# Fitting a minibinder to a PilZ domain protein, swap by swap

The starting design is a 63-residue minibinder that presents four strands to its target, a PilZ domain-containing protein from metagenomes.

Target: MGAKKYPRRLRAYTKVAANGTGIVRSDLIQRGQVLACQSIGFRNRTGARGNLELYIEETGTLTFIADQTTPLANRWYWYPYAQHIKEGERIEAQQASCLADDELDLHVIGYVTFGVEEVTT

Starting design: DYRIKELLKKVGLDGYSIVPSFEAEDENDNEVYTALLYDEEKDEYYFAIVSDNGELLEFEKIQ

A model of the two together, with the target as the first chain:
Amino acid sequence: MGAKKYPRRLRAYTKVAANGTGIVRSDLIQRGQVLACQSIGFRNRTGARGNLELYIEETGTLTFIADQTTPLANRWYWYPYAQHIKEGERIEAQQASCLADDELDLHVIGYVTFGVEEVTT
Amino acid sequence: DYRIKELLKKVGLDGYSIVPSFEAEDENDNEVYTALLYDEEKDEYYFAIVSDNGELLEFEKIQ
């Protein structure tokens, strides 16, 4: 009997506080849930800055998912990184060479399951 | 998948490109079909959920 899958989106926004690496993070995965990411979306509304790096973040520890070349300004880019993240983890996007007041969006689309499920496969 | 394309056609959303789609369930254990849709003319993305009986349950532009 397979685990039931419920659609889930994680949405995040940040305004960059200072010139440098811009960081936007999803909310943490809630207790008892595993999120199977199906697409990770990113947009810098303001400008085409440096390269994007995507991470799983847990308590300050970053696990690298991928890097991507510079996204164009004010366009969504969707990355098909099939990542499973669990309670206490979140998706973190970092963009190099942002300017203060840049507006970054992160949008993760996938499904959640509860309890033990196919994370290890 | 032919099923999600068939369902999208029933709800009038067959003019979009499917980025990913996947099967899931609602809170009452009914099958639903989830898709990220792309409008090439406008360069815009939409999140859609369609029921197995062809009802549009969610349709939201991603801003």
């Amino acid at each position: 009997m397979g685990a039931k899958k419920y659609p889930r989106r994680l949405r995040a926004y940040t305004k960059v506080a200072a010139n440098g690496t811009g960081i936007v993070r999803s909310d943490l995965i809630q207790r008892g849930q595993v999120l199977a990411c199906q697409s990770i979306g990113f947009r810098n509304r303001t400008g085409a800055r440096g390269n994007l790096e995507l991470y799983i973040e847990e308590t300050g520890t970053l696990t690298f998912i991928a890097d991507q070349t510079t996204p164009l300004a004010n366009r969504w880019y969707w990355y098909p990184y099939a990542q499973h993240i669990k309670e206490g983890e979140r998706i973190e996007a970092q963009q190099a060479s942002c300017l203060a007041d840049d507006e970054l969006d992160l949008h993760v689309i996938g499904y959640v399951t509860f309890g033990v499920e196919e994370v290890t496969t | 998948d032919y099923r999600i394309k068939e369902l999208l056609k029933k709800v009038g959303l067959d003019g979009y490109s499917i980025v990913p789609s996947f099967e899931a369930e609602d809170e009452n254990d009914n099958e639903v079909y989830t898709a990220l849709l792309y409008d090439e003319e406008k360069d815009e993305y939409y999140f859609a959920i369609v029921s197995d009986n062809g009802e549009l349950l969610e349709f939201e532009k991603i801003q």

The binder's F22 rests on the target's Q38, I109, G110 and Y111, while the backbone of E25 pairs with target K5. Binder L36, Y45, F47 and I62 cover a patch formed by the target's W76, W78 and I109. Nearby, binder D43, E58 and E60 form salt bridges with target arginines.

Every structure and outcome here comes from prediction, with nothing measured in the lab. Each variant is compared with the parent, the best design up to that point. Swaps always refer to the binder.

## The edge beside the target's N-terminus

What happens with E25→D and E41→K? The variant comes out ahead in the prediction and becomes the parent. D25 keeps the contact with target K4 and the backbone pairing with K5, and its shorter side chain adds a hydrogen bond to the K5 backbone. That bond is a plausible source of the gain, though position 41, which stays clear of the target, changes too.

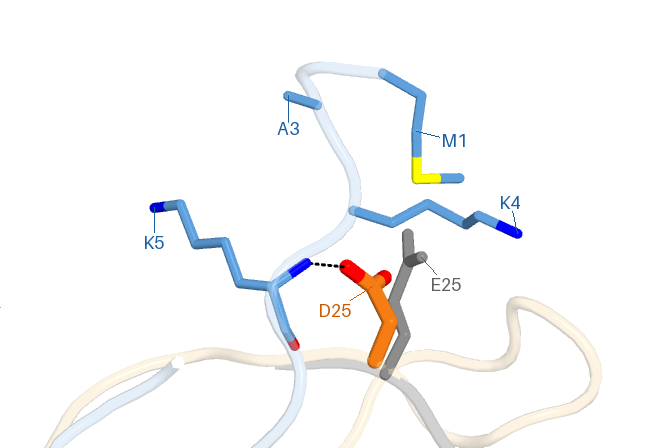
E25→D beside target K4 and K5, with the old side chain in gray, the new one in orange and target residues in blue. Here and below, any dashes link polar atoms that lie close in one sampled model; some don't hold up in repeat predictions, and the text doesn't count them.

How do D25→N, D43→S and I49→V fare together? Predicted affinity is lower. N25 preserves the aspartate's hydrogen bonds and also touches target Y6, as does binder D29. However, S43 loses the salt bridge to target R75, and the smaller V49 no longer reaches target P7. Those losses may outweigh the additions.

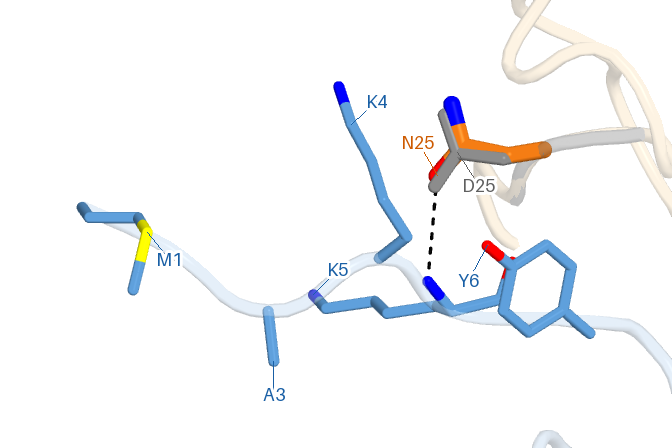
D25→N near target K4, K5 and Y6.

## The tryptophan patch and the arginines

What about E23→H, F47→Y and E60→N? The modelled interaction gets weaker. Y47 still lies against target R9 and I109, and H23 hydrogen-bonds to target Q38, but neutral N60 gives up the salt bridges to R9 and R11. The binder also shifts: F22 trades its packing on target Q38, I109 and G110 for a backbone pairing with Q38. With so much moving, no single swap can be blamed.

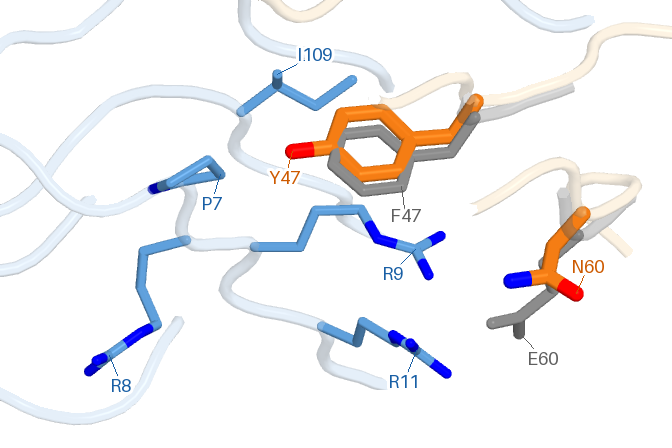
F47→Y and E60→N with target R9, R11 and I109.

What do P20→N and Y45→H do? They are predicted to stabilize the complex, and both are carried forward. Proline only grazed target Q38 and S39, whereas the amide of N20 hydrogen-bonds to S39 and the Q38 backbone. H45 gives up the tyrosine's contact with target W76 but stays against W78 and hydrogen-bonds to it. Binder T34 also settles onto target P7. Either new side chain could be helping by supplying a well-placed polar partner.

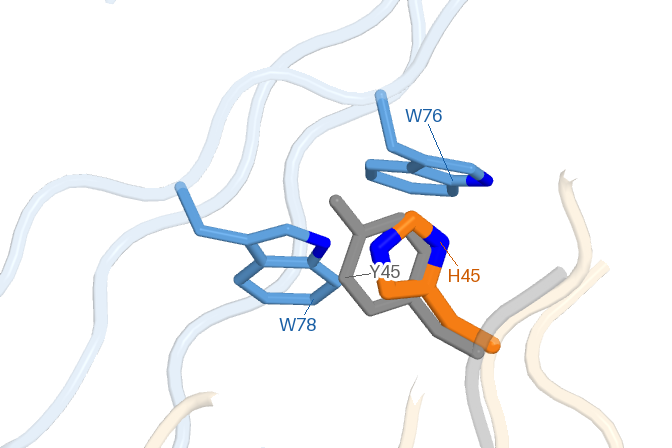
Y45→H beside target W76 and W78.

Where do E23→Q and E60→W leave the design? They put it behind the parent in the prediction. Position 23 only brushes target K5 with either residue. W60 lies against target R9 and H107, but cannot replace glutamate's salt bridges to R9 and R11, and binder T34 slips off target P7. Added bulk seems a poor exchange for charge pairing here.

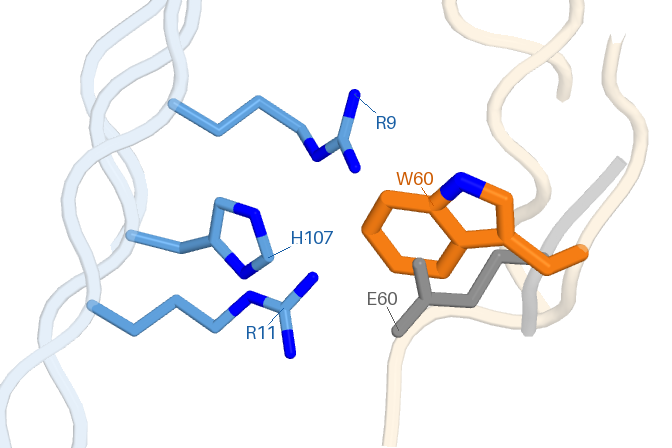
E60→W among target R9, R11 and H107.

## The binder's tail and the surface around target P7

Does Q63→N matter? Predicted affinity is essentially unchanged, so the parent stays. The binder's last residue hydrogen-bonds to target R43 through its backbone, which asparagine supplies just as glutamine does.

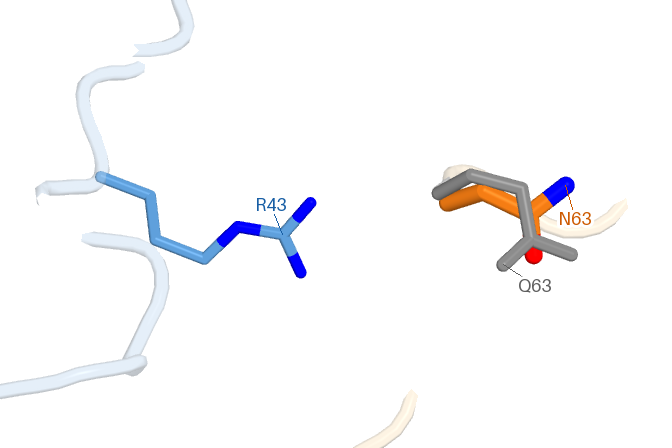
Q63→N next to target R43.

What comes of S17→D, T34→V and V50→I? The prediction is about level, and none is kept. Positions 17 and 50 have no lasting contact with the target before or after. Valine is close to threonine in shape and meets target P7 as it did, suggesting that the hydroxyl is dispensable.

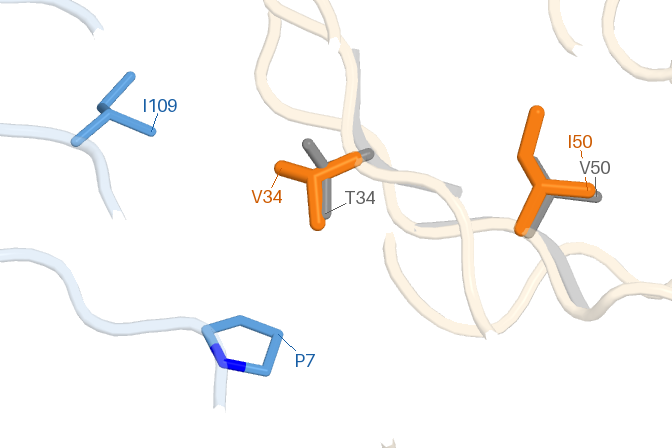
T34→V and V50→I, with target P7 and I109.

How does the complex take A24→E, E60→T and Q63→S? The set is computed to be strongly unfavorable, and no reliable bound arrangement emerges. In the parent, little A24 sits against target P7, where a long, charged glutamate may not fit. Threonine also removes the charge that paired position 60 with target R9 and R11. Without a trustworthy structure, both explanations are guesses.

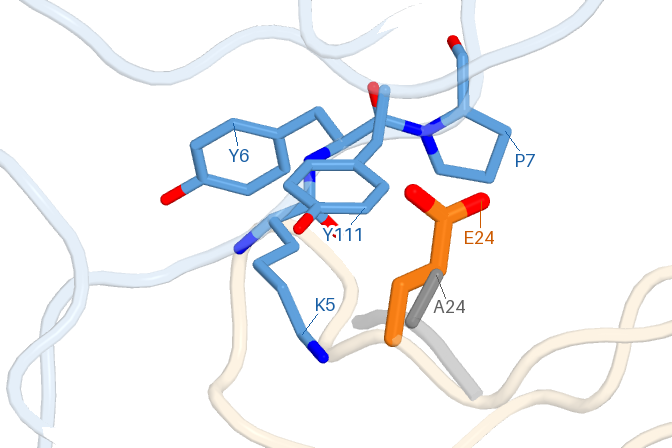
A24→E laid onto the parent's pose, near target K5, Y6, P7 and Y111.

And D25→E with L36→M? This variant falls far behind in the prediction, with its placement on the target uncertain. Glutamate at 25 was compatible with the starting complex, so suspicion falls more on M36. The parent's branched leucine fits against target W78 and I109, and a longer, more flexible methionine may fill that space poorly.

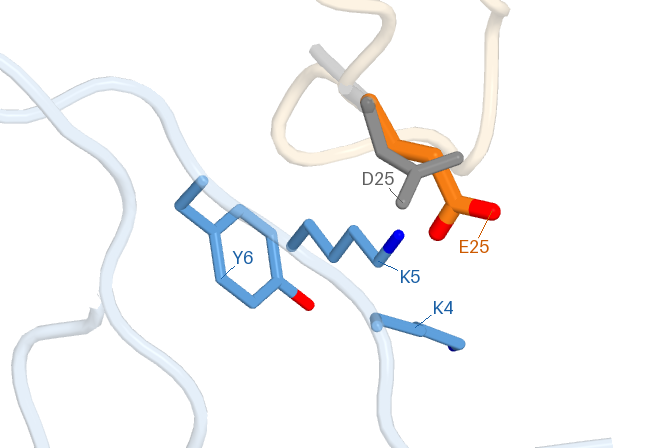
D25→E with target K4, K5 and Y6.

What is the effect of A24→F and D43→L? Predicted affinity drops sharply, again without a dependable bound structure. D43 only skims target R75 in this parent, while A24 nestles against target P7. Crowding by the phenylalanine ring is a reasonable suspect and would fit the A24→E result, although neither enlargement is tested alone.

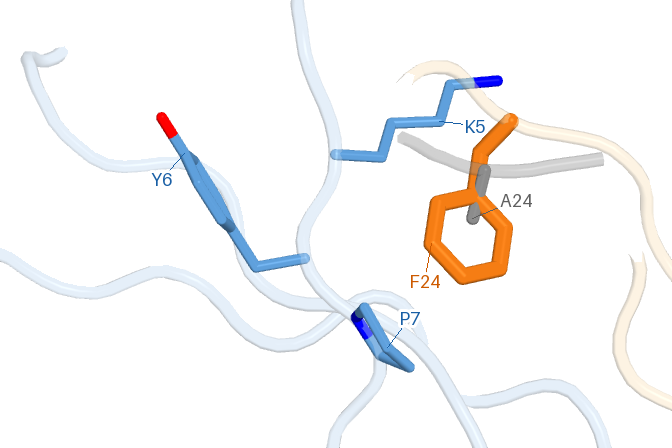
A24→F near target K5, Y6 and P7.

## Around target R9

What does the charge reversal E58→K do? The modelled interaction gets stronger, and this variant becomes the parent. A salt bridge to target R9 gives way to a positive charge close to that arginine, which would ordinarily repel. Elsewhere, binder N20 gains a hydrogen bond to the backbone of target P80, but the local contacts do not explain the improvement.

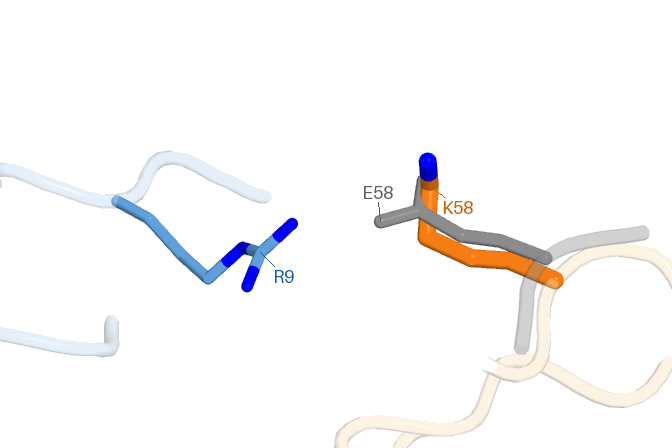
E58→K beside target R9.

How about F47→L with E60→P? The pair is predicted to destabilize the complex. L47 still touches target R9 and I109, but P60 loses the salt bridges to R9 and R11, and proline generally suits strands poorly. Farther off, binder N20, D25 and D29 lose contacts with target S39, K4 and Y6, respectively, hinting at a wider disturbance.

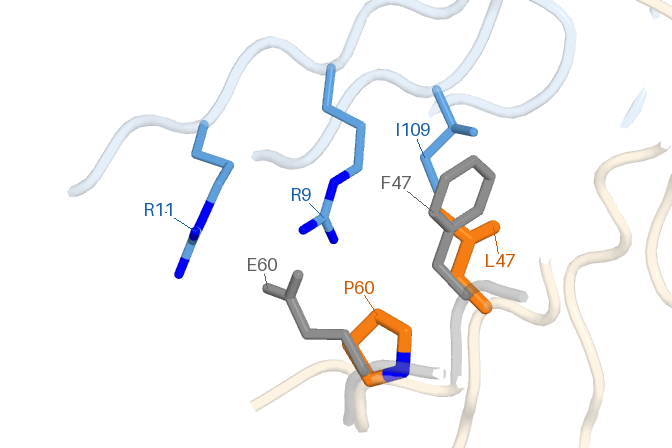
F47→L and E60→P with target R9, R11 and I109.

Do D25→S and F47→Y change anything? The predicted interaction is about as strong as before, and the parent is retained. S25 keeps the backbone pairing with target K5 and the contact with Y6, but loses the side-chain hydrogen bond and the contact with K4. Y47 covers target R9 and I109 as phenylalanine does. Both swaps may be harmless, or their effects may cancel.

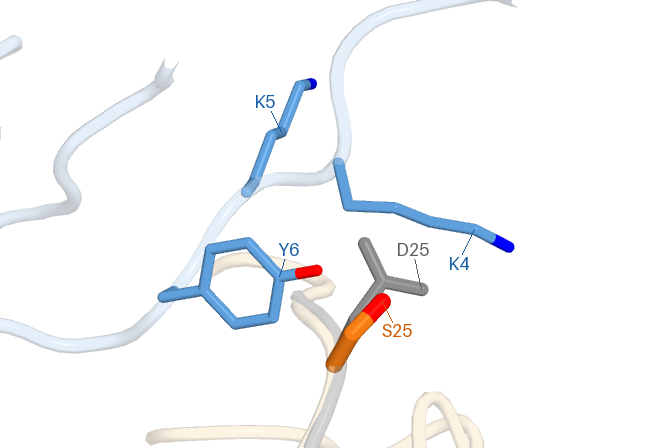
D25→S beside target K4, K5 and Y6.

What if F47→Y comes with S21→W and E31→T? This combination is computed to be favorable, and all three swaps enter the parent. Positions 21 and 31 make no sustained contact with the target, old or new, and Y47 has the same partners, target R9 and I109. Binder D29 even loses its hydrogen bond to target Y6. The contacts leave this gain unexplained, and tyrosine cannot take the credit alone.

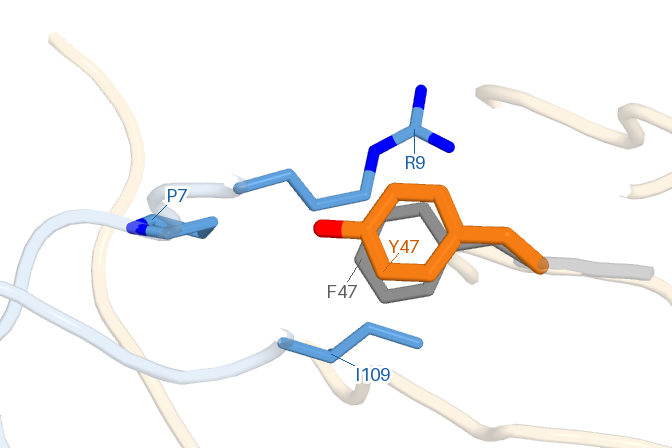
F47→Y with target P7, R9 and I109.

## The nonpolar contacts from W76 to Y111

What follows from I62→S? Predicted affinity is much lower. Isoleucine lies against the target's W76, W78 and H107. Serine hydrogen-bonds to H107 but abandons the tryptophans, while binder Q63 and T34 lose their contacts with target R43 and P7. As the only swap, it shows that this position matters, probably because the aromatic patch needs a nonpolar cover that hydrogen bonds cannot replace.

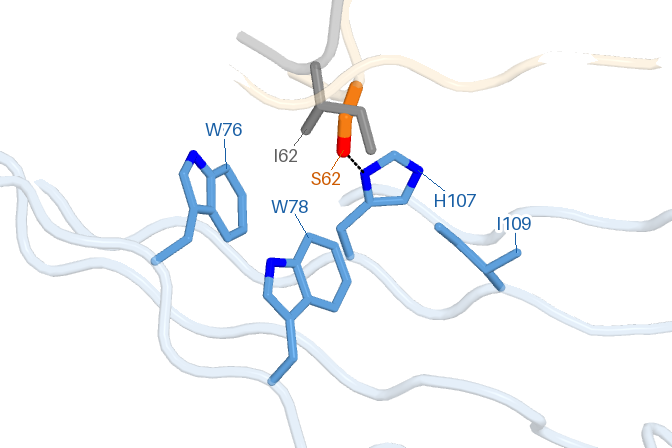
I62→S among target W76, W78, H107 and I109.

How do V19→A and Y47→L turn out? The variant comes out well behind in the prediction. A19 loses valine's light touch on target W78 and P80. L47 still meets target R9 and I109, but binder L36 comes away from I109, T34 from P7 and D25 from K4, despite a new salt bridge between binder D29 and K4. Smaller side chains may support the surrounding interface less well.

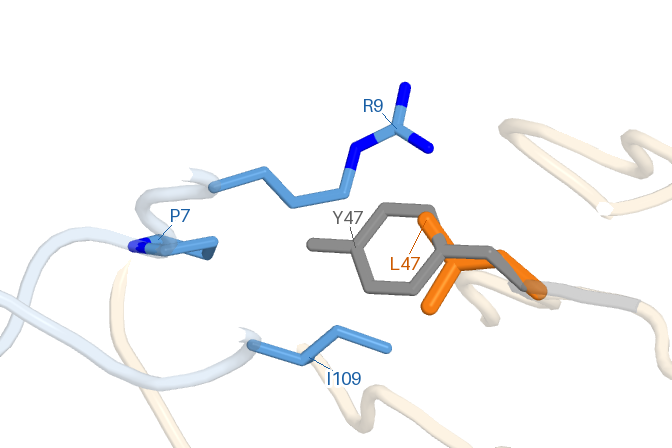
Y47→L near target P7, R9 and I109.

What happens when V19→G joins F22→L? The modelled interaction gets far weaker. L22 reaches target Q38, G110 and Y111 but, unlike phenylalanine, misses I109. Binder L36 loses I109 too, and N20 loses its bond to target P80. Glycine, which no longer grazes the target and tends to loosen strands, may share the responsibility.

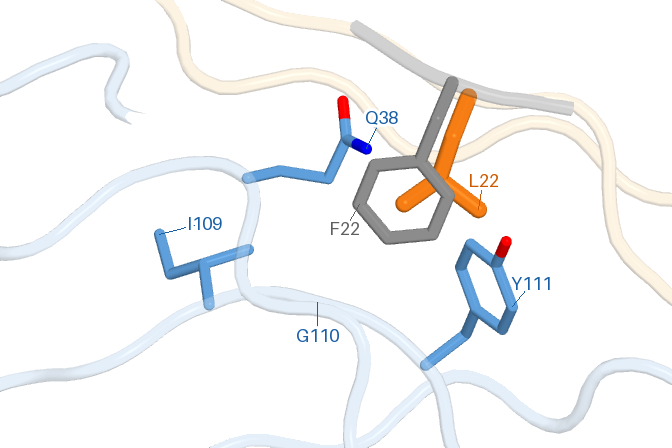
F22→L with target Q38, I109, G110 and Y111.

What do L36→K and Q63→N bring? They are predicted to destabilize the complex severely, leaving no convincing bound arrangement. Q63→N alone made little difference in an earlier parent, which points to K36. Lysine would put a charge where leucine sits against target W78 and I109, a likely costly place to bury one.

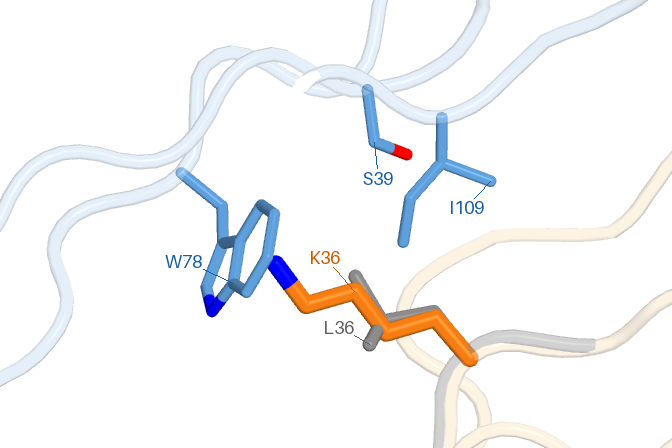
L36→K laid onto the parent's pose, beside target S39, W78 and I109.

How does F22→W compare? It is computed to be unfavorable. Tryptophan keeps phenylalanine's partners, target Q38, I109, G110 and Y111, but other contacts suffer. Binder N20 now leans on target P80 and loses its hydrogen bond to S39, while T34 leaves P7 and L36 leaves I109. The larger ring seems to fit at its neighbors' expense.

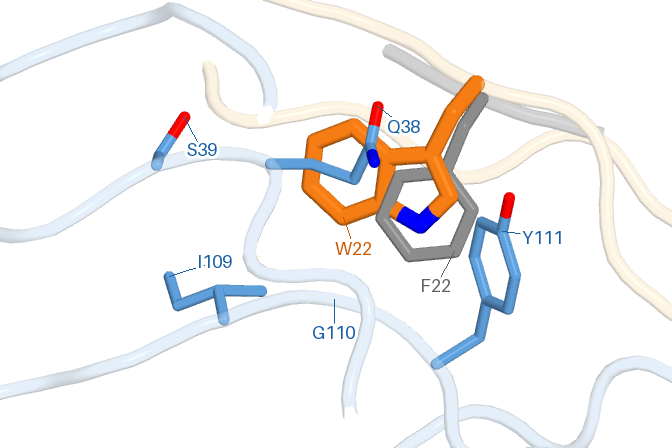
F22→W among target Q38, S39, I109, G110 and Y111.

## What this target asks of a binder

The best design carries P20→N, S21→W, E25→D, E31→T, E41→K, Y45→H, F47→Y and E58→K. It comes out far ahead of the start in the prediction, with a confidently modelled interface.

Final design: DYRIKELLKKVGLDGYSIVNWFEADDENDNTVYTALLYDEKKDEHYYAIVSDNGELLKFEKIQ

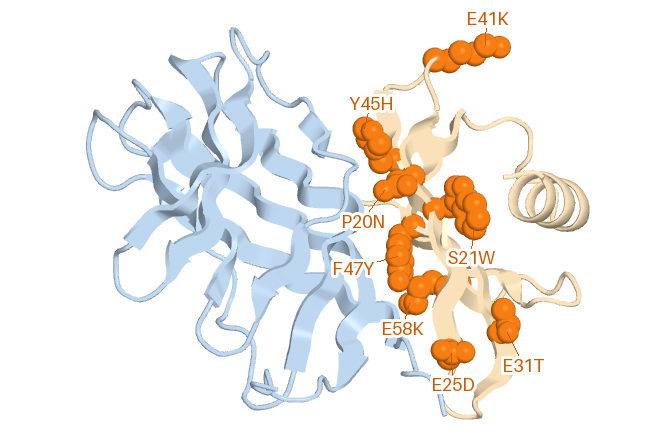
The whole final complex, with the target in pale blue, the binder in pale orange and side chains that differ from the start as orange spheres.

The predictions favor well-fitted nonpolar side chains over the target's W76, W78 and I109: isoleucine at binder position 62, leucine at 36, phenylalanine at 22 and an aromatic ring at 47. They also favor a small alanine at 24, against target P7. The evidence is most direct for 62 and 22, where single swaps are tested.

Around that center, the favored design places polar groups within reach of specific partners. Binder N20 bonds to target Q38, S39 and P80, H45 to W78, and D25 to the K5 backbone. D43 pairs with target R75, and E60 with R9 and R11. Every variant that replaces E60 is predicted to bind less well, though always with other swaps present. Not every salt bridge is worth keeping, since lysine is preferred to glutamate at 58.

The predictions argue against a small polar residue at 62, a charge at 36, extra bulk at 22 or 24, and giving up the acid at 60. Hydrogen bonds look useful when they add to the nonpolar fit, and a poor bargain when they replace it.